Changing a nanobody against an HMA domain-containing protein

The target was an HMA domain-containing protein from a Flavobacteriales bacterium.

Target sequence: MKSILITLLAVFTFSLAQAQEKSDKKISESTFHVDGVCKMCKKRIEDAALRISGVKLAEWNKSTKELRVIYKNTKTTEEEIQKAVSNRGHSTEKHEADTSAYKQLPNCCKYKDGVDTH

Starting nanobody, numbered sequentially along its chain: QVQLQESGGGLVQAGGSLTLSCAVSGLPLSDAVIGWFRQAPGKEREFVAAIRWASGRTYYTDSVKGRFTISRDNAKNTVFLQMNSLKPEDTAVYYCAALRGGNAGALYNPDKYDYWGQGTQVTVSS

The predicted pose of the binder on its target:
């Protein structure tokens, strides 16, 4: 009886350690710089990220200028998310904003021109 | 009327430390990147370090990583470059510069910066 209990405890603790190391590697979280100034920028940036298949969460912080994303890494990459946001006129850490998209931004969103944040 | 004013340069022995300051006025800082560049005699201006004002995220050239620290004081609109373990090859005129936004590649490129200070001499003797 004592030897069986010790064996069961060792197997149980080993299984718990393996379960902790099996955290879902298919889900990634990233935080990266995204230029922007206003609530309209927040909505545009987050919408651009959320439209990508596999993106589960996108939260842009106006005060820090950082976008936090949670995504299925089997469906997309941080690189693809950054590209999609930059194509909407908002430079990211790795990608300069598409020039045409930037020029089409509302005036309150033209961060390169020194507008106030709202 | 954007002004960048460097201070804190001087002469120091190898292994010593200096702190450079860059006071910024006339520029809204929420979108700004403030960078430090240096130019040794006969050489091109090269990137040293940068900070994104809003996030505090920092960037360094490889040769200064672990020795230099860039930081900011929000209340004073001032950026600092703490330079430790100085080497003779760190001898240069140090410039602060400002850029509005941009990707990481833009931060490293002096041609992308719109505003420049006058520079402060740092001399490291052996």
């Amino acid at each position: 009886m004592k030897s069986i209990l010790i064996t069961l405890l060792a197997v149980f603790t080993f299984s718990l350690a393996q379960a902790q190391e099996k955290s879902d590697k298919k889900i990634s979280e990233s935080t990266f710089h995204v230029d922007g100034v206003c609530k309209m920028c927040k909505k545009r940036i987050e919408d651009a990220a959320l439209r990508i298949s596999g993106v589960k969460l996108a939260e842009w912080n106006k005060s820090t200028k950082e976008l936090r994303v949670i995504y299925k890494n089997t469906k997309t990459t941080e690189e693809e998310i950054q590209k999609a946001v930059s194509n909407r006129g908002h430079s990211t850490e790795k990608h300069e904003a598409d020039t045409s998209a930037y020029k089409q931004l509302p005036n309150c969103c033209k961060y390169k021109d020194g507008v106030d944040t709202h | 009327q954007v002004q960048l004013q460097e201070s804190g340069g001087g002469l120091v022995q190898a292994g010593g430390s200096l702190t450079l300051s860059c006071a910024v006025s006339g520029l809204p800082l929420s979108d700004a990147v403030i960078g430090w560049f240096r130019q040794a005699p006969g050489k091109e201006r090269e990137f040293v370090a940068a900070i994104r004002w809003a996030s505090g995220r920092t960037y360094y050239t490889d040769s200064v990583k672990g020795r230099f620290t860039i930081s900011r004081d929000n209340a004073k609109n001032t950026v600092f470059l703490q330079m430790n373990s100085l080497k003779p090859e760190d001898t240069a005129v140090y410039y602060c510069a400002a850029l509005r936004g941009g990707n990481a590649g833009a931060l490293y490129n002096p041609d992308k910066y719109d505003y420049w200070g006058q520079g402060t001499q740092v001399t490291v003797s052996s």

All structures and outcomes here came from computed predictions, and no affinity was measured.

The first trial was S55L+R100Y. The binder's Ser55 (CDR2) lay against target Glu66, while Arg100 (CDR3) contacted target Lys112 and hydrogen-bonded to the Asp113 backbone. The predicted effect on binding was a large reduction. No reliable complex emerged, though both greasier side chains may have suited these charged surroundings poorly.

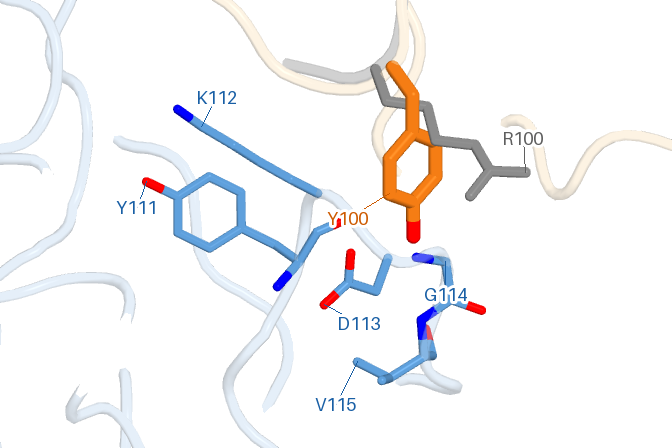
R100Y overlaid on the starting pose near target Lys112 and Asp113, with the old side chain gray, the new orange and target residues blue. These views use one predicted model apiece and draw its polar contacts as dashes; the text counts only contacts that most of the models share.

Next came G101R+N103F in CDR3. Gly101 grazed target Asp35, and Asn103 rested along target Lys94, His95 and Glu96, bonding to Glu96 through its own backbone. The pair was predicted to hurt binding badly. Its placement was uncertain, but the added bulk may have crowded the loop.

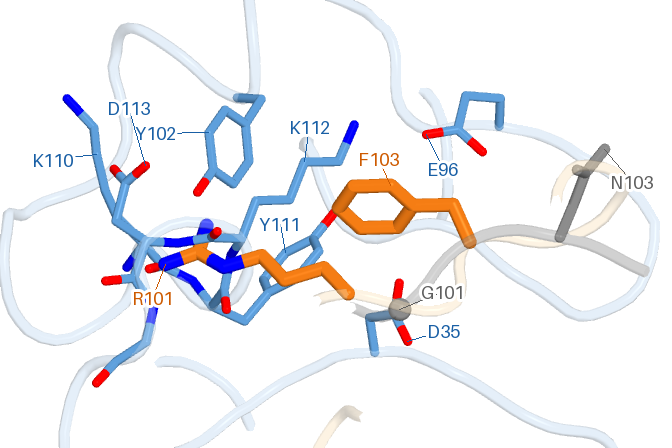
G101R+N103F overlaid on the starting pose near target Asp35, Glu96 and Lys112.

In R52A+G102A, the binder's Arg52 (CDR2) had hydrogen-bonded to target His33 and formed a salt bridge with Glu93, while the Gly102 backbone bonded to target Asp35. The computed verdict was strongly detrimental, with no dependable structure. Alanine cannot replace arginine's polar contacts, and it also restricts a backbone more than glycine does.

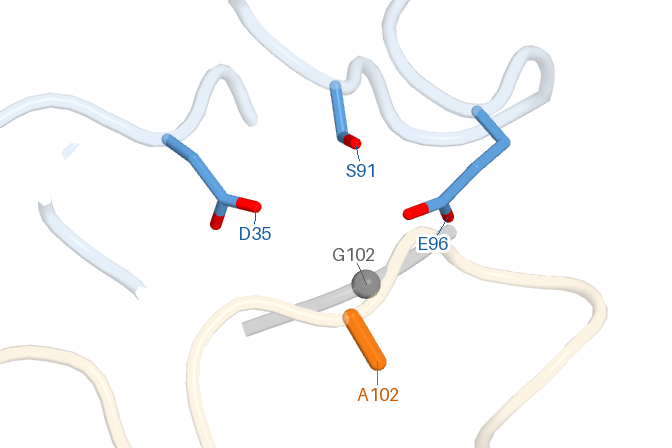
G102A overlaid on the starting pose near target Asp35, Ser91 and Glu96.

D31N+A104L changed Asp31 (CDR1), salt-bridged to target Lys65, and Ala104, which touched target Glu93 and bonded to it backbone to backbone. The predicted effect was an improvement, making this the current lead. Asn31 lay against Lys65 and hydrogen-bonded to the target's Gly36 backbone, Leu104 kept alanine's contacts, and Arg100 gained a bond to the target's Lys112 backbone. A neutral amide may have fitted better near target Asp35, or leucine may have covered more surface.

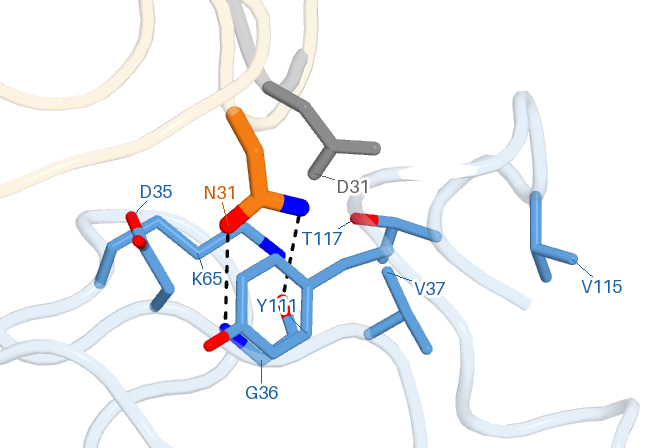
D31N near target Asp35, Gly36 and Lys65.

N31H+A54Y replaced that asparagine and the binder's Ala54 (CDR2), which sat against target Thr64 and Lys65. Modelled binding suffered greatly. His31 touched target Asp35, Val37, Lys65 and Tyr111 but lacked the Gly36 bond, and Tyr54 additionally reached His33. Binder Arg57 gained a salt bridge to Glu93, while Ser55 left Glu66 and Arg100 shifted from Lys112 toward Gly114. The rings may have pushed the loops out of position.

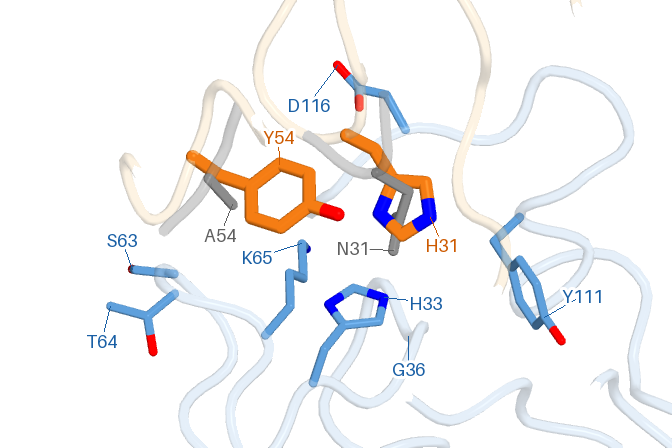
N31H+A54Y near target His33, Gly36, Thr64 and Lys65.

Y59F+G102W altered the binder's Tyr59, which touched and hydrogen-bonded to target Glu93, and Gly102, the partner of target Asp35. The computed verdict was heavily unfavorable, and the pose was unreliable. Phenylalanine lacks the bonding hydroxyl, and tryptophan may not have fitted in glycine's place.

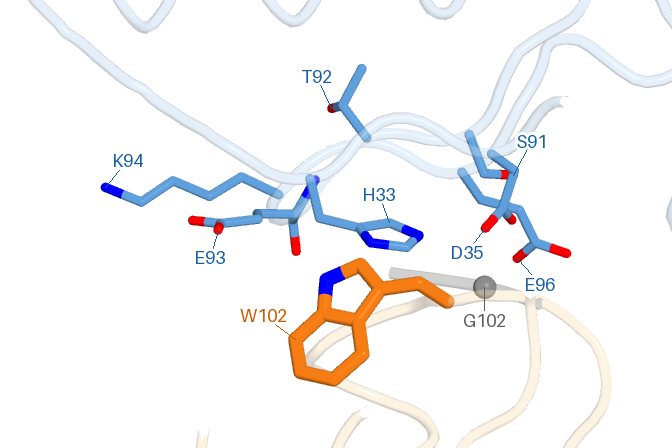
G102W near target His33, Asp35 and Glu93.

N31R+R100P exchanged the binder residues bonded to the target backbone at Gly36 and Lys112. The predicted effect was a steep reduction, without a trustworthy complex. Arginine may have been repelled by target Lys65, and proline may have distorted CDR3.

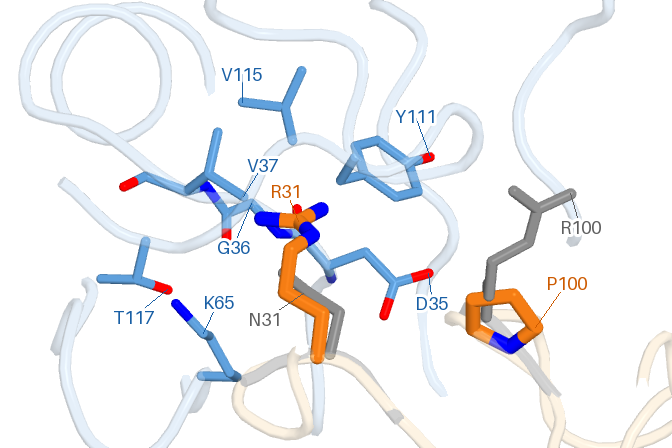
N31R+R100P overlaid on the lead's pose near target Gly36, Lys65 and Tyr111.

Then came S30N+S55Y. The binder's Ser30 (CDR1) hydrogen-bonded to target Asp116 and Thr117, and Ser55 contacted target Glu66. The pair was expected to weaken binding severely. No pose was convincing, but either site may have needed serine's compactness.

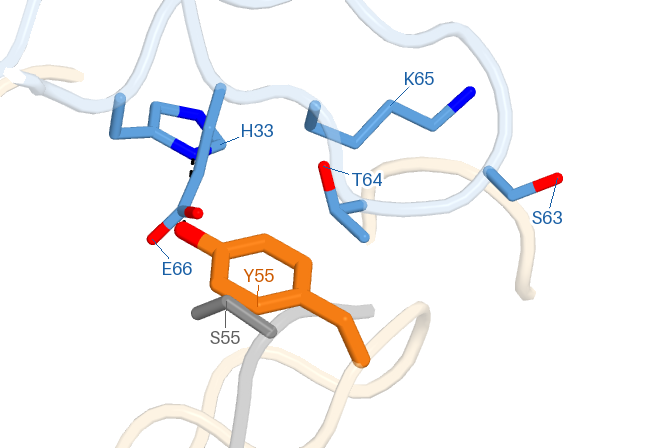
S55Y near target Thr64, Lys65 and Glu66.

A54S+R100Q changed the binder's Ala54, beside target Thr64 and Lys65, and Arg100, bonded to target Lys112. The computed verdict was beneficial, and this became the current lead. Ser54 kept alanine's contacts and added a hydrogen bond to the Thr64 backbone. Gln100 lay against Lys112 and Gly114 without arginine's bond, and binder Asn103 lost its bond to Glu96. The new hydroxyl may have helped, as may removing positive charge beside a lysine.

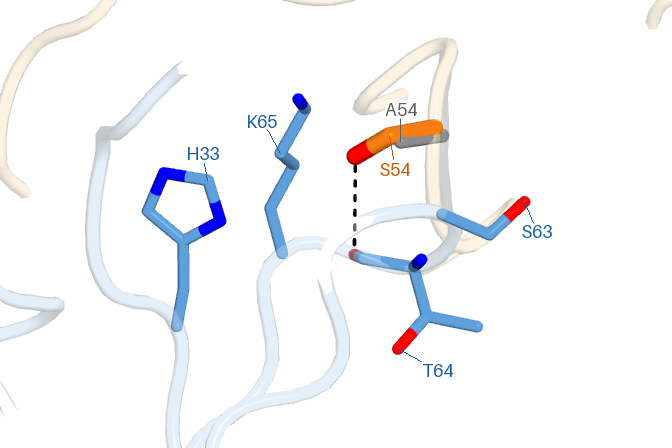
A54S near target Ser63, Thr64 and Lys65.

In N31R+Q100R, the binder's Asn31 by now only brushed target Asp35, Gly36, Val37, Lys65 and Tyr111, while Gln100 met Lys112 and Gly114. The predicted effect was a large loss, with no reliable placement. Earlier leads had tolerated Arg100, so suspicion fell more on Arg31.

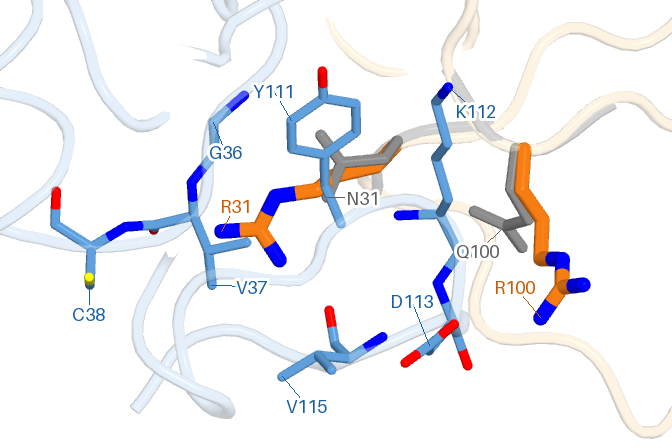
N31R+Q100R overlaid on the lead's pose near target Gly36, Tyr111 and Lys112.

R57N+N103R changed the binder's Arg57 (CDR2), salt-bridged to target Glu66, and Asn103, alongside target Lys94 through Glu96. Modelled binding was hurt badly, and the complex was uncertain. Asparagine could not supply the salt bridge, and arginine may have been too long for position 103.

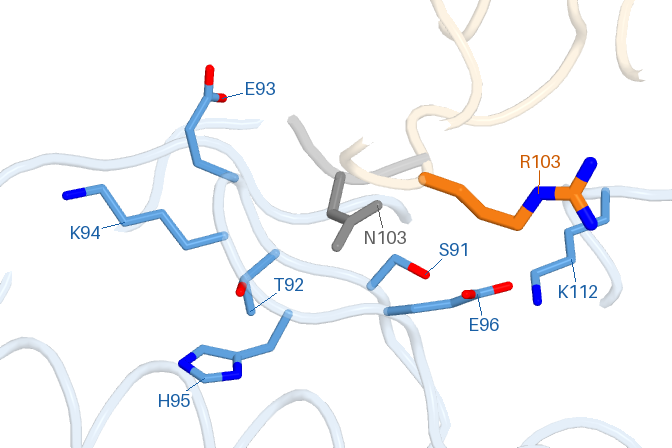
N103R near target Lys94, His95 and Glu96.

S54A+N103S removed the binder hydroxyl bonded to target Thr64 and shortened the residue facing Lys94 through Glu96. The computed verdict was favorable, giving a new current lead. Ala54 still touched Thr64, although binder Pro28 lost contact with target Asp116. Ser103 rested on His95 and Glu96, bonding to Glu96 through both backbone and side chain. That plausibly explained the gain, and the Ser54 bond proved dispensable in this combination.

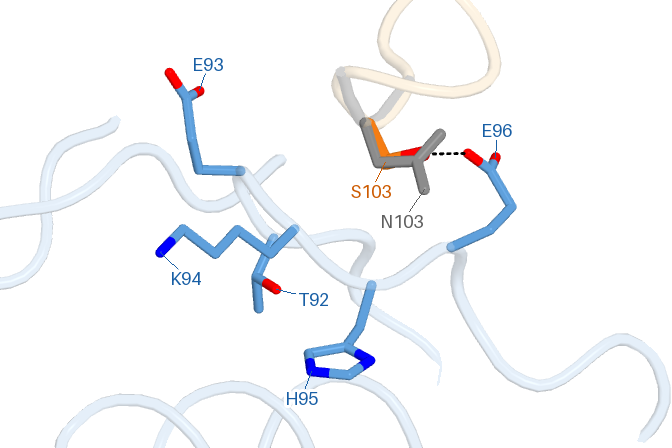
N103S near target Lys94, His95 and Glu96.

L104D+A106Y altered CDR3's Leu104, paired with target Glu93, and Ala106, which skimmed target Glu96. The predicted effect was a sharp reduction, with no credible pose. Aspartate beside Glu93 probably introduced repulsion, though tyrosine's bulk could also have mattered.

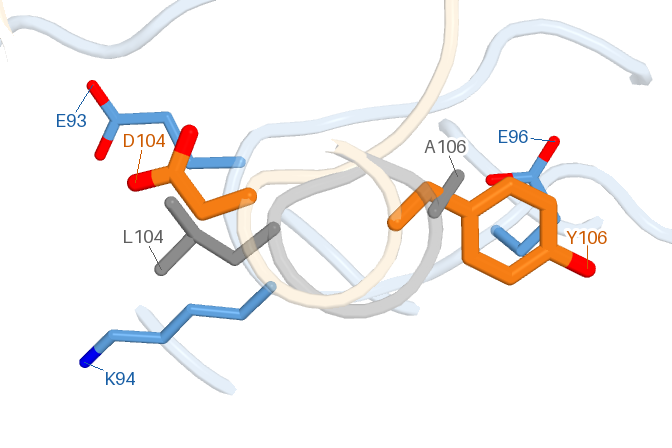
L104D+A106Y near target Glu93, Lys94 and Glu96.

N31G+G102N changed the binder's Asn31, loosely surrounded by target residues including Gly36, Lys65 and Tyr111, and Gly102, still bonded to target Asp35. The pair was predicted to damage binding greatly, and placement was unreliable. Glycine may have loosened CDR1, or even a modest side chain at 102 may have been too much.

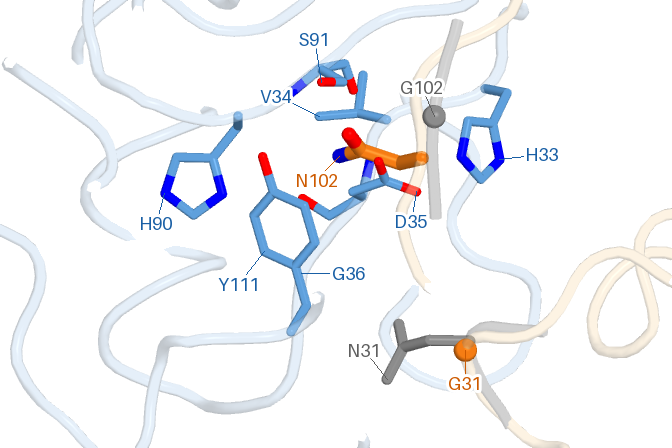
N31G+G102N overlaid on the lead's pose near target Asp35, Gly36 and Tyr111.

P28T+G102Y replaced Pro28 (CDR1), which touched target Gly114, along with Gly102 at target Asp35. The computed verdict was strongly detrimental, without a dependable complex. Crowding at 102 again seemed plausible, as did losing proline's rigidity.

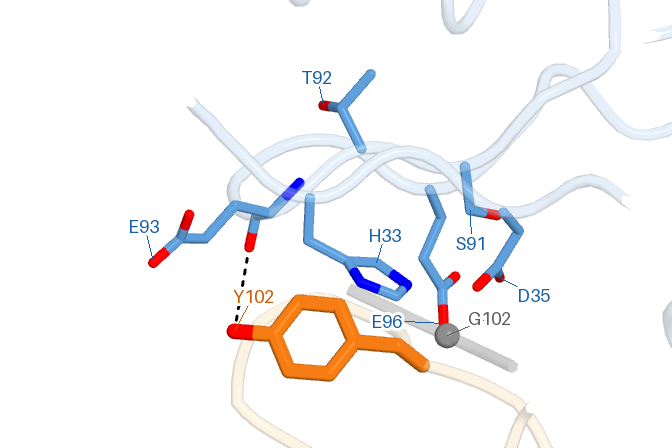
G102Y near target His33, Asp35 and Glu93.

S55R+S103R lengthened the binder serines facing target Glu66 and Glu96. The predicted effect was a large reduction, and no pose was trustworthy. Both arginines offered complementary charge, so size may have mattered more, consistent with the other bulky residues tried at these sites.

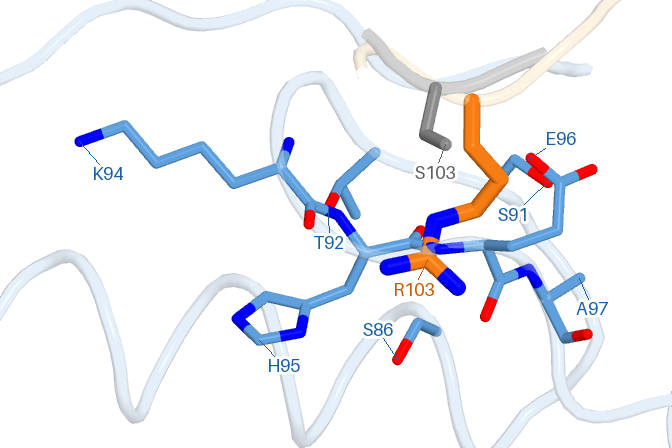
S103R overlaid on the lead's pose near target Lys94, His95 and Glu96.

A54G+L104A trimmed the binder residues touching target Thr64 and Glu93. It was predicted to hurt binding. Gly54 only grazed Ser63 and Thr64, while Ala104 kept the Glu93 contacts. Binder Ser103 sat less closely against Glu96, although Asn31 gained contact with Lys65 and Arg57 a salt bridge to Glu93. Lost surface at either changed site probably outweighed those gains.

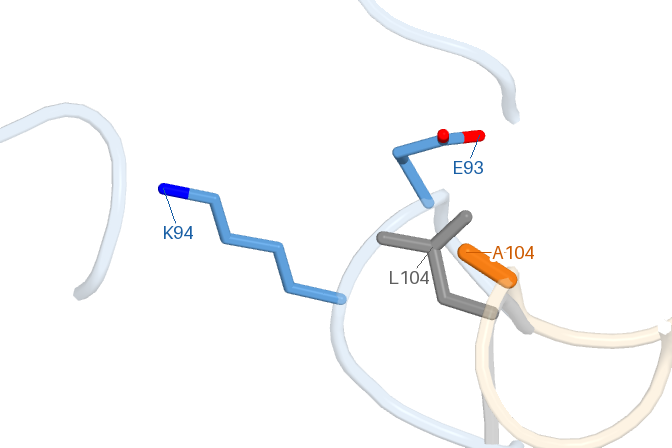
L104A near target Glu93 and Lys94.

N31Y+G102L enlarged the binder's Asn31, lightly touching the target around Gly36 and Lys65, and Gly102, bonded to target Asp35. The computed verdict was heavily unfavorable, with no reliable structure. Either hydrophobic side chain may have lacked room.

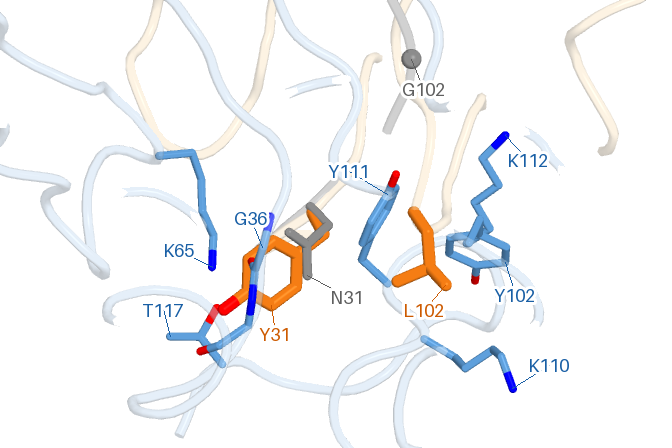
N31Y+G102L overlaid on the lead's pose near target Gly36, Lys65 and Tyr111.

The best design was the lead produced by S54A+N103S, which carried D31N+R100Q+N103S+A104L relative to the start. It was predicted to bind far better than the starting nanobody, with moderate confidence in its interface.

Final sequence: QVQLQESGGGLVQAGGSLTLSCAVSGLPLSNAVIGWFRQAPGKEREFVAAIRWASGRTYYTDSVKGRFTISRDNAKNTVFLQMNSLKPEDTAVYYCAALQGGSLGALYNPDKYDYWGQGTQVTVSS

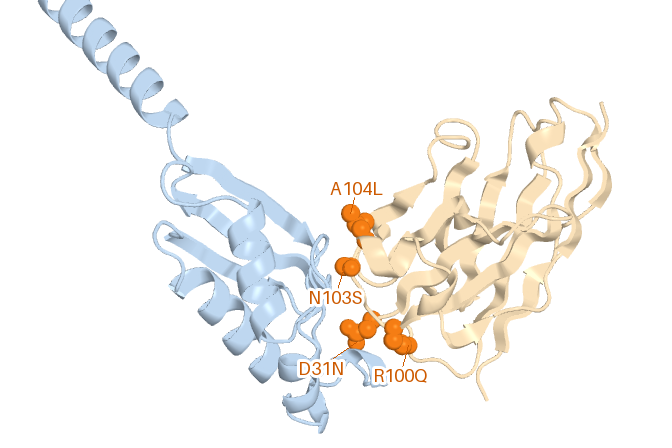
The final complex, with the target pale blue, the binder pale orange and side chains differing from the start as orange spheres.

The predictions favored a close, largely polar fit to this target, although changes always came in pairs and individual preferences remain inferences. In the binder's CDR2, they favored Arg52 against target His33 and Glu93, Arg57 against Glu66, and the Tyr59 hydroxyl against Glu93, with alanine or serine at 54 and serine at 55.

In CDR3, they favored neutral Gln100 beside target Lys112, Gly102 bonding to Asp35, a small polar Ser103 at Glu96, and Leu104 pairing its backbone with Glu93. In CDR1, they favored Pro28 at target Gly114, Ser30 at Thr117 and a compact, neutral Asn31.

The predictions argued against any side chain at binder position 102, rings or arginine at 31, 55 and 103, tyrosine or glycine at 54, negative charge at 104, and removing the CDR2 groups that engaged the target's glutamates.